# An antibody Fv against the bacterial ribonuclease P protein

The target was the protein component of bacterial ribonuclease P.

Target sequence: MPAGREGASVFLPDSLRQFRLPRKCLLKKNQDFVTVYRHGRRVHGAGFSIIFLENGRECSRIGISISRKIKGAVVRNRIKRIFRESFRLQRDTYPRGADIVISVRPGFSVDSPARISKAVERVLKEESG

Starting Fv, with its heavy chain (HC) and light chain (LC) each numbered sequentially: VH: QVQLQESGPGLVKPSETLSLTCTVSGFSDDLYEDHWVRQAPGKGLEWLGVIFEADFTAYNTPFTSRLTISVDTSKNQFSLKLSSVTAADTAVYYCARQGNMPFKHWGQGTLVTVSS VL: EIVLTQSPDFQSVTPKEKVTITCRASQSVSKFRHWYQQKPDQSPKLLIKHTKKLASGIPSRFSGSGSGTDFTLTINSLEAEDAATYYCQQDSKGIITFGQGTKLEIK

Structure prediction before any mutation:
């Protein structure tokens, strides 16, 4: 944006900040993944599962665990990006105050954050049903 | 209903790789985790590691550099490879499965002796 | 690493007596504390899950309790078939550890 569009930056307030995905909202440590896998609630979608466990923190944290049977760094990084973008943009669709592991299996085929957000919403609503 | 059975060589030479397979039978619709636990003769239980859905693994700290756990879902099997073994690795090796209940399902155990 | 220390290491007991086995963790642990029974030449058998819940098929004479760093297994009226080695377990932080074991023998 040109410098003369300072008024446009005024429209990037709290609503855009809520779409940030800070490093503290990512699961990184193996121990945290194991804890969620072992003790979390599980719901199943097509080619993926959502496992989540209350964390007592201000924000939910997301980690993506992709089966090593899914080959290729490009494919694997794209899957991570799609789920992270879904979480960043549609935070309210995901469990609140929880550590969340997305477990991705062979046969997973969803190719956009918007489609993933819909799939996640459907899976979580069926669990509460 | 779920049953586990260990198989593999009972004798391994020092410095070689110990390799075991656990065959799982019966059905479960739950997510599960598959573990290896060992017990040296006359000693207590020692947890080695786990494999979860999507091939995610976690190993007990002393084994991080030597242990590989893998799964073959098409054969309902998971396996253990422990490299660079010594006499201290002589033990009964158990496979075990955990779902919503901790180690309810154990194999019968198989003794592996590390000896020249 | 969370170390679990059991007490006692060994106890010779009379049938019908009450037996208490204590497990002490080096750090506070969550409710994910479990107890196993192992008879000679057998696989371990789950007795108590999540501190105090009996596993399926386990007699009510077994009970568990505890919080923080200390948890216990109690056998309220010992039977001859309870002669075995007992192990505590924790799995609170992703690494599973067992206590060193407590052997119970019948007088």

All structures and effects described here were predicted by computation, and none was checked by experiment.

## HC CDR2 and LC CDR3 along the target helix

The first variant, HC F56L, was favored by the calculation over the starting design. The phenylalanine had rested against N30, F33, V34 and Y37 on a helix of the target. Leucine gave up the polar N30 but kept the other, largely hydrophobic partners, and LC D91 gained a hydrogen bond to target H39. This patch apparently did not need an aromatic ring, since a smaller aliphatic side chain could cover it. The mutation was carried forward.

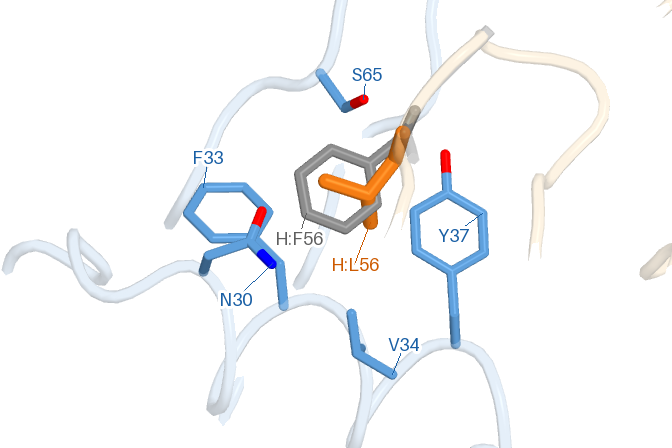
HC F56L is shown with target N30, F33, V34, Y37 and S65, with the old side chain in gray, the new one in orange and target residues in blue. Dashes in these pictures mark polar contacts in a single prediction; some don't hold up in repeat predictions, and the text doesn't count them.

With LC D91N, predicted binding was far weaker than for the best design so far. The aspartate, in CDR3, had formed a salt bridge with target R38 while lying against target H39 and hydrogen bonding to it. The variant could not be placed reliably on the target, so its contacts were unknown. Because asparagine has nearly the shape of aspartate but no charge, the result suggested that a negative charge beside R38 mattered.

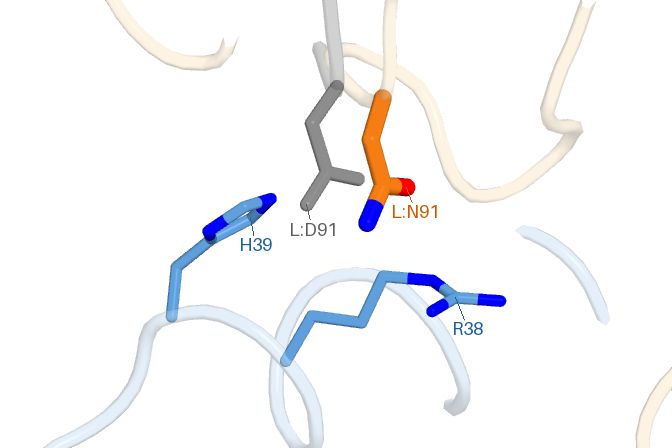
LC D91N is shown with target R38 and H39.

HC E53D, in CDR2, was disfavored by the calculation. In the best design so far, the glutamate only grazed target Y37 and S103. Aspartate, with the same charge but one methylene fewer, kept just a marginal contact with Y37. Reach may have mattered, although such faint contacts explained little.

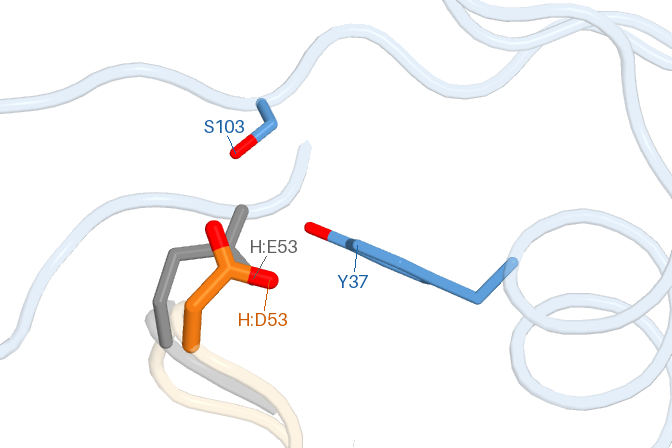
HC E53D is shown with target Y37 and S103.

At the neighboring position, HC F52E made predicted binding much weaker. The phenylalanine had lain across target V34, Y37 and R38, whereas the glutamate variant yielded no dependable model of the complex. An acid might have seemed a suitable partner for R38, but it also replaced a broad nonpolar surface with a charge that is costly to remove from water. That exchange probably suited V34 and Y37 poorly.

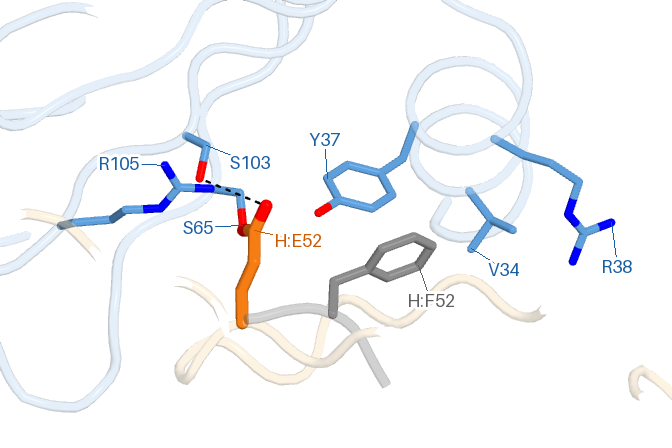
HC F52E is shown with target V34, Y37, R38, S65, S103 and R105.

HC F52G was strongly disfavored as well, and again the binding geometry was uncertain. Glycine left no side chain to cover target V34, Y37 and R38, and it may also have loosened the loop. Since no charge had been introduced, this variant pointed to a need for some side-chain bulk at the position.

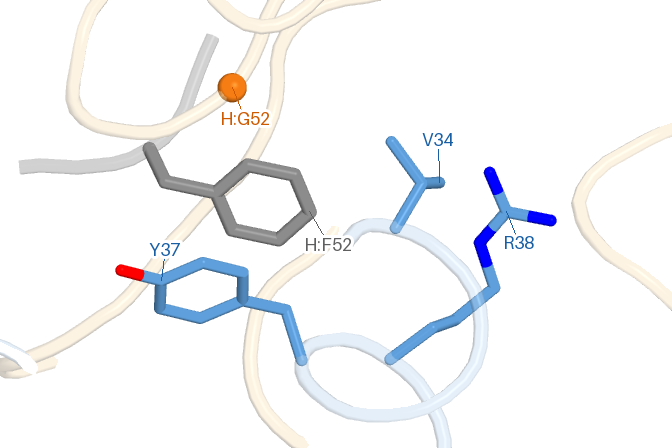
HC F52G is shown with target V34, Y37 and R38.

For HC F52Y + LC D91E, predicted binding was far weaker. The original residues had both engaged target R38, with HC F52 also meeting V34 and Y37 and LC D91 meeting H39. No trustworthy arrangement emerged for their replacements. Both mutations were conservative, one adding a hydroxyl and the other a methylene, so at least one site may have been sensitive to exact fit. Their separate effects could not be resolved, and the best design so far still carried only HC F56L.

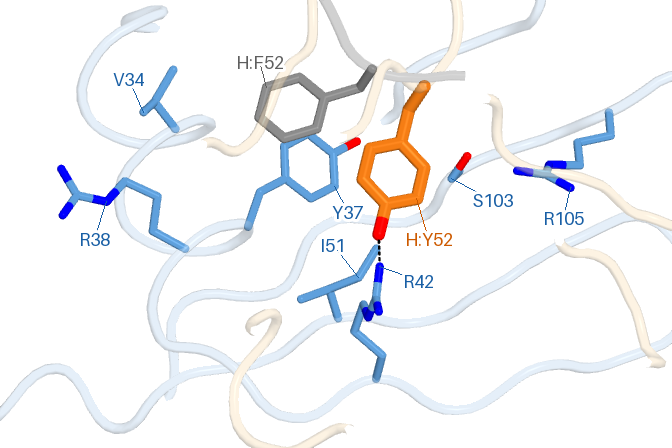
HC F52Y is shown with target V34, Y37, R38, R42, I51, S103 and R105.

## The heavy chain around target V34, R38 and H39

HC A58S strengthened predicted binding and was kept. Both alanine and serine sat against target V34, and the new hydroxyl had no evident hydrogen-bond partner on the target. The differences lay elsewhere. HC D30 gained contact and a salt bridge with target R105, and HC L56 reached target N30. Meanwhile, HC H35 drew away from target R38, and backbone hydrogen bonds were lost from HC L31 to target R42 and from LC G94 to target T35. A small adjustment of CDR2 might have been responsible, but the local contact did not explain the gain.

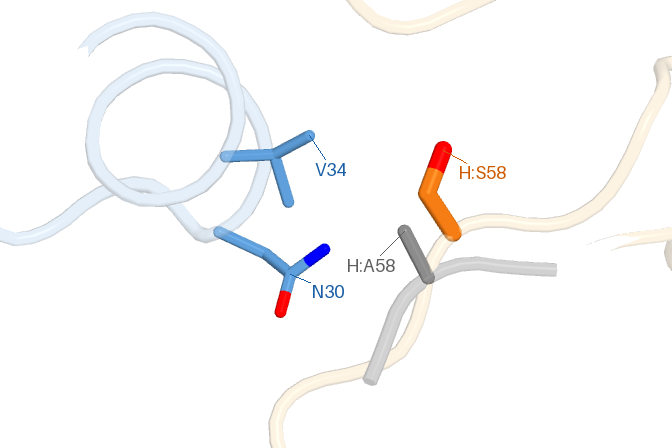
HC A58S is shown with target N30 and V34.

The next variant, HC H35R, was disfavored relative to this new design. The histidine, in CDR1, had only brushed target R38, while arginine placed a second positive charge close to it. Salt bridges from HC D30 to target R105 and from HC E33 to target R42 disappeared. New light-chain contacts with target Q31 and R38 did not make up the difference, and repulsion between the arginines was a likely cause.

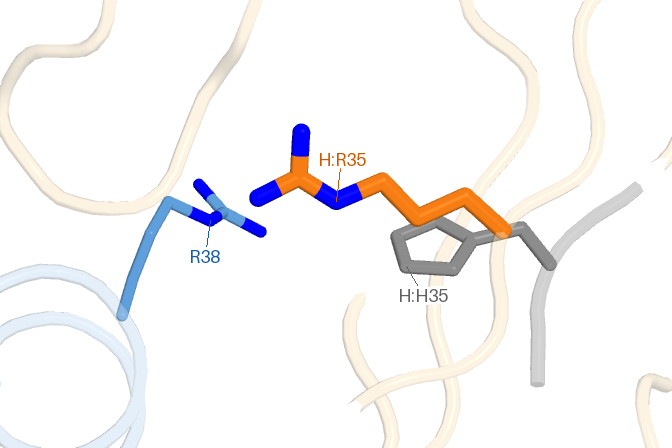
HC H35R is shown with target R38.

HC E33P + HC F52V gave stronger predicted binding and became the best design so far. Proline stayed against target R38 but gave up the glutamate's salt bridges to R38 and R42. Valine kept the phenylalanine's contacts with target V34 and Y37 but no longer reached R38. The Fv shifted on the target, and CDR1 met target R42 in a new way: HC D30 and HC L31 made backbone hydrogen bonds to it, and HC Y32 took over from HC L31 in lying against it. HC D30 lost its pairing with target R105.

Proline may have steadied CDR1, while valine supplied a compact nonpolar surface that glutamate and glycine had lacked. Neither mutation was tried alone, however, so the gain belonged to the pair.

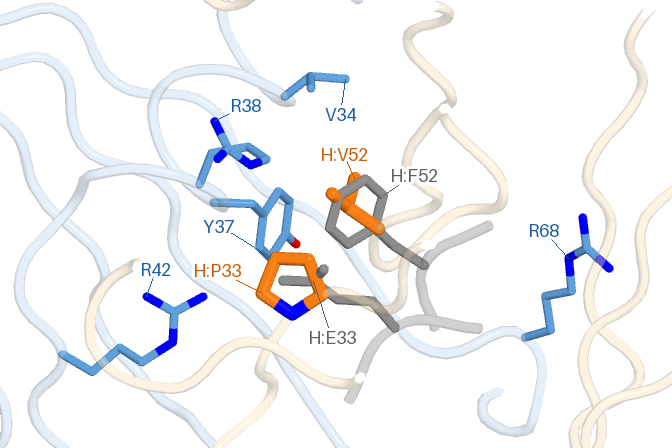
HC E33P + HC F52V is shown with target V34, Y37, R38, R42 and R68.

HC M101T, in CDR3, left predicted binding essentially unchanged. Threonine leaned on target H39 as methionine had, although the backbone hydrogen bond from HC D30 to target R42 was lost. The contact with H39 seemed to tolerate a shorter, more polar side chain. With no clear gain, methionine was retained.

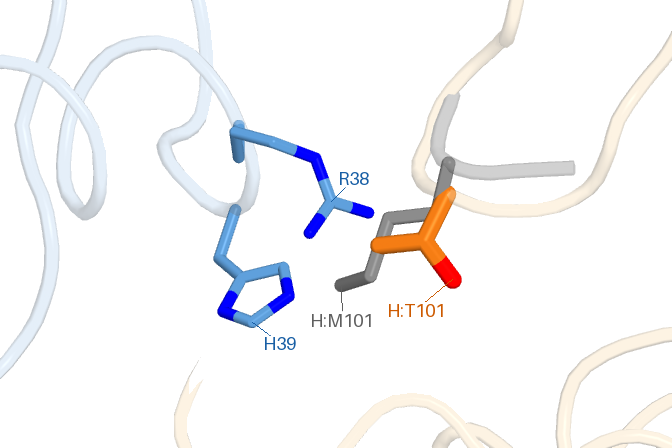
HC M101T is shown with target R38 and H39.

The calculation strongly disfavored HC D30Y + LC D91N. The tyrosine lost the backbone hydrogen bond to target R42 and only skimmed target H44, S49 and R105. The asparagine made a hydrogen bond to target R38 in place of the salt bridge and no longer engaged H39. R38 also lost its contacts with HC H35 and HC V50 and a hydrogen bond with HC Q98, while gaining one from the backbone of LC G94. This disturbance agreed with the earlier result for LC D91N alone, though the tyrosine could have contributed.

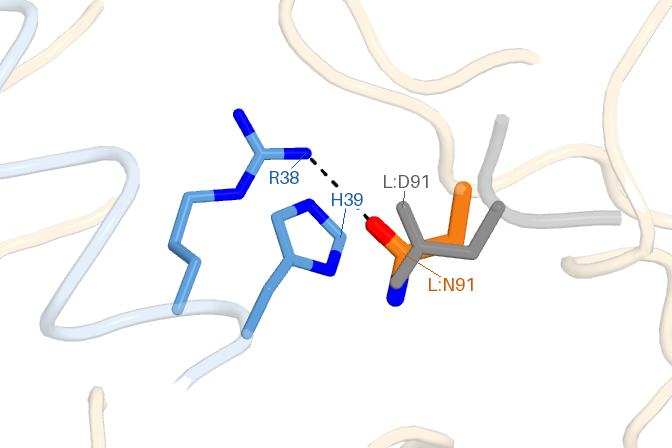
LC D91N is shown with target R38 and H39.

## HC CDR2 between target Y37 and the R68 loop

Under HC D55E, predicted binding became much weaker. The aspartate had formed a salt bridge with R68, in a loop of the target. Glutamate still touched R68 but no longer formed the ion pair, and the backbone hydrogen bond from HC D30 to target R42 was also lost. The longer side chain presumably carried its carboxylate out of position, so that conserving the charge was not enough.

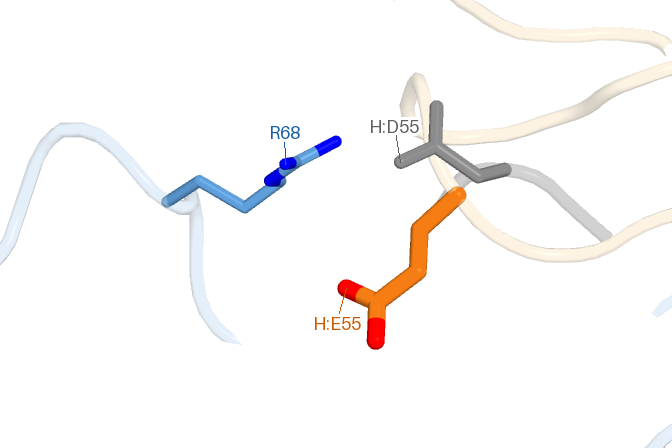
HC D55E is shown with target R68.

HC V52M was heavily disfavored by the calculation. Valine had covered target V34 and Y37, whereas methionine lay against Y37 and R38, and the Fv moved. Target R42 lost its backbone hydrogen bonds from HC D30 and HC L31 and its contact with HC Y32. It instead met HC P33 and formed a salt bridge with HC E53, while HC L31 reached target H44. Hydrophobicity alone thus appeared insufficient at HC position 52, where the side chain probably had to match the space left by the surrounding loops.

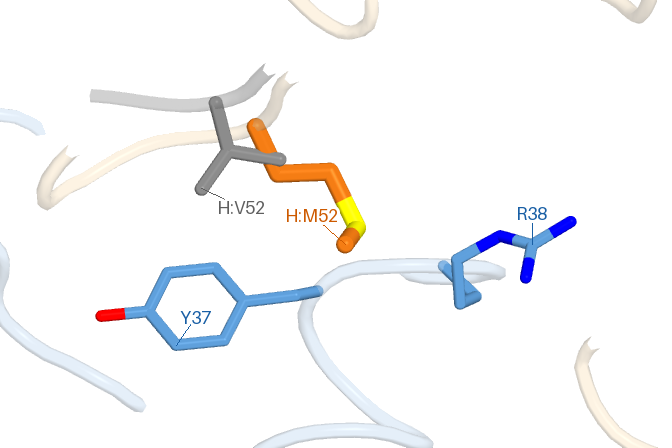
HC V52M is shown with target Y37 and R38, with the previous binder superimposed on the new pose.

HC D30Y + HC E53Y weakened predicted binding. HC Y30 found no stable partner, and the backbone hydrogen bond to target R42 was gone. HC E53 had by this stage been hydrogen bonded to target Y37 and S103. The tyrosine replacing it lost those bonds but spread over target Y37, S65, S67 and S103 and hydrogen bonded to the backbone of V104. At target H39, a contact with LC F32 appeared and the hydrogen bond from LC D91 was lost. The broader footprint did not yield a better design, but the cost could not be assigned to either mutation.

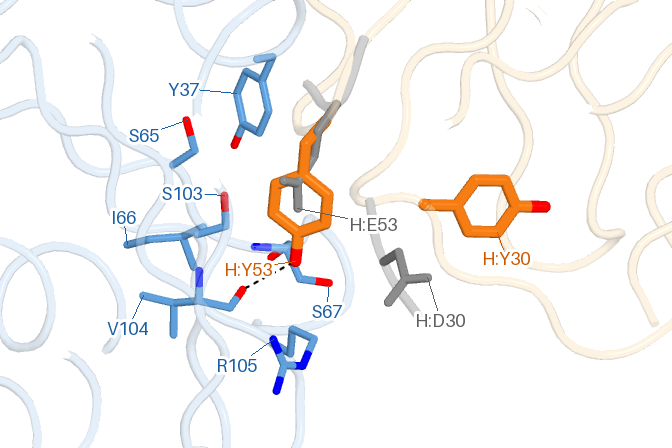
HC D30Y + HC E53Y is shown with target Y37, S65, I66, S67, S103, V104 and R105.

HC E53M + HC S58Q was also disfavored. Methionine exchanged the glutamate's hydrogen bonds to target Y37 and S103 for nonpolar contact with F33 and Y37. Where serine had only lightly met target Q31 and V34, glutamine rested on V34 and hydrogen bonded to R38. Changes elsewhere were mixed: HC N100, for example, gained a hydrogen bond to the backbone of target R42, while HC L56 left target F33 and HC M101 left target H39. Loss of the glutamate was a plausible cause, consistent with the other variants at that position, but it was not isolated.

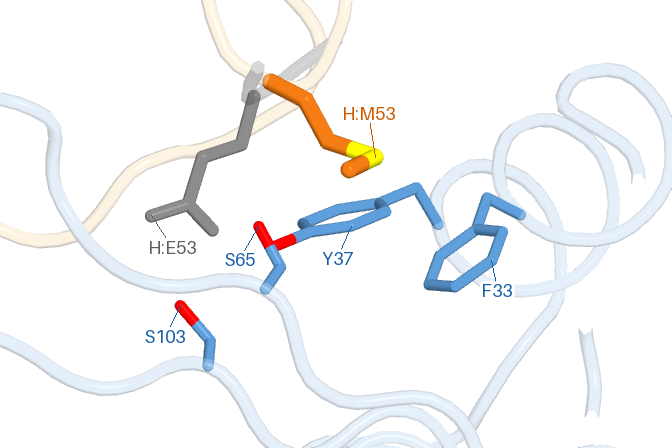
HC E53M is shown with target F33, Y37, S65 and S103.

## The interface as a whole

The best design overall carried HC E33P + HC F52V + HC F56L + HC A58S, with the light chain unchanged. Its predicted binding was far stronger than that of the starting Fv, and its interface was modelled with confidence.

Final Fv sequence: VH: QVQLQESGPGLVKPSETLSLTCTVSGFSDDLYPDHWVRQAPGKGLEWLGVIVEADLTSYNTPFTSRLTISVDTSKNQFSLKLSSVTAADTAVYYCARQGNMPFKHWGQGTLVTVSS VL: EIVLTQSPDFQSVTPKEKVTITCRASQSVSKFRHWYQQKPDQSPKLLIKHTKKLASGIPSRFSGSGSGTDFTLTINSLEAEDAATYYCQQDSKGIITFGQGTKLEIK

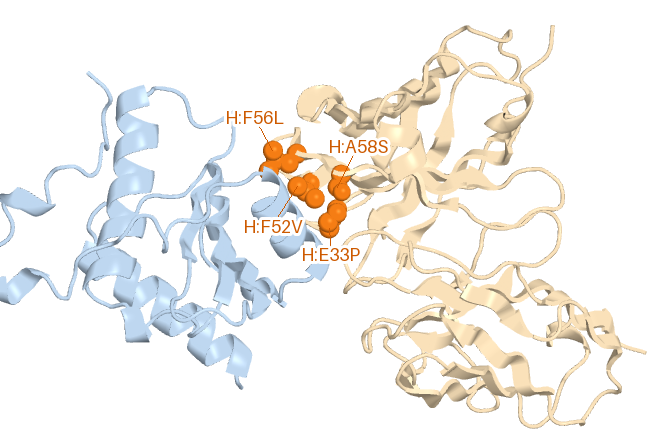
The whole final complex is shown with the target in pale blue, the binder in pale orange and the side chains that differ from the start as orange spheres.

The predictions favored a binder organized around the target helix from N30 to H39. Target R38 was surrounded by HC P33, H35 and V50 and LC I96, hydrogen bonded to HC Q98 and paired with LC D91. Aspartate was the preferred residue at LC position 91, where it also held target H39. HC position 101, beside the same histidine, accepted either methionine or threonine.

On the hydrophobic patch of target F33, V34 and Y37, the calculation preferred leucine at HC position 56 and valine at HC position 52, the latter together with HC P33 and a CDR1 backbone bonded to target R42. Serine was preferred to alanine at HC position 58, for reasons that remained unclear. The acids of HC CDR2 were favored at particular lengths: glutamate at position 53 for target Y37 and S103, and aspartate at position 55 for target R68.

The predictions argued against neutralizing LC D91, placing a positive charge beside target R38, or interchanging aspartate and glutamate at HC positions 53 and 55. At HC position 52, they argued against an acid, the absence of a side chain, and the long, flexible chain of methionine.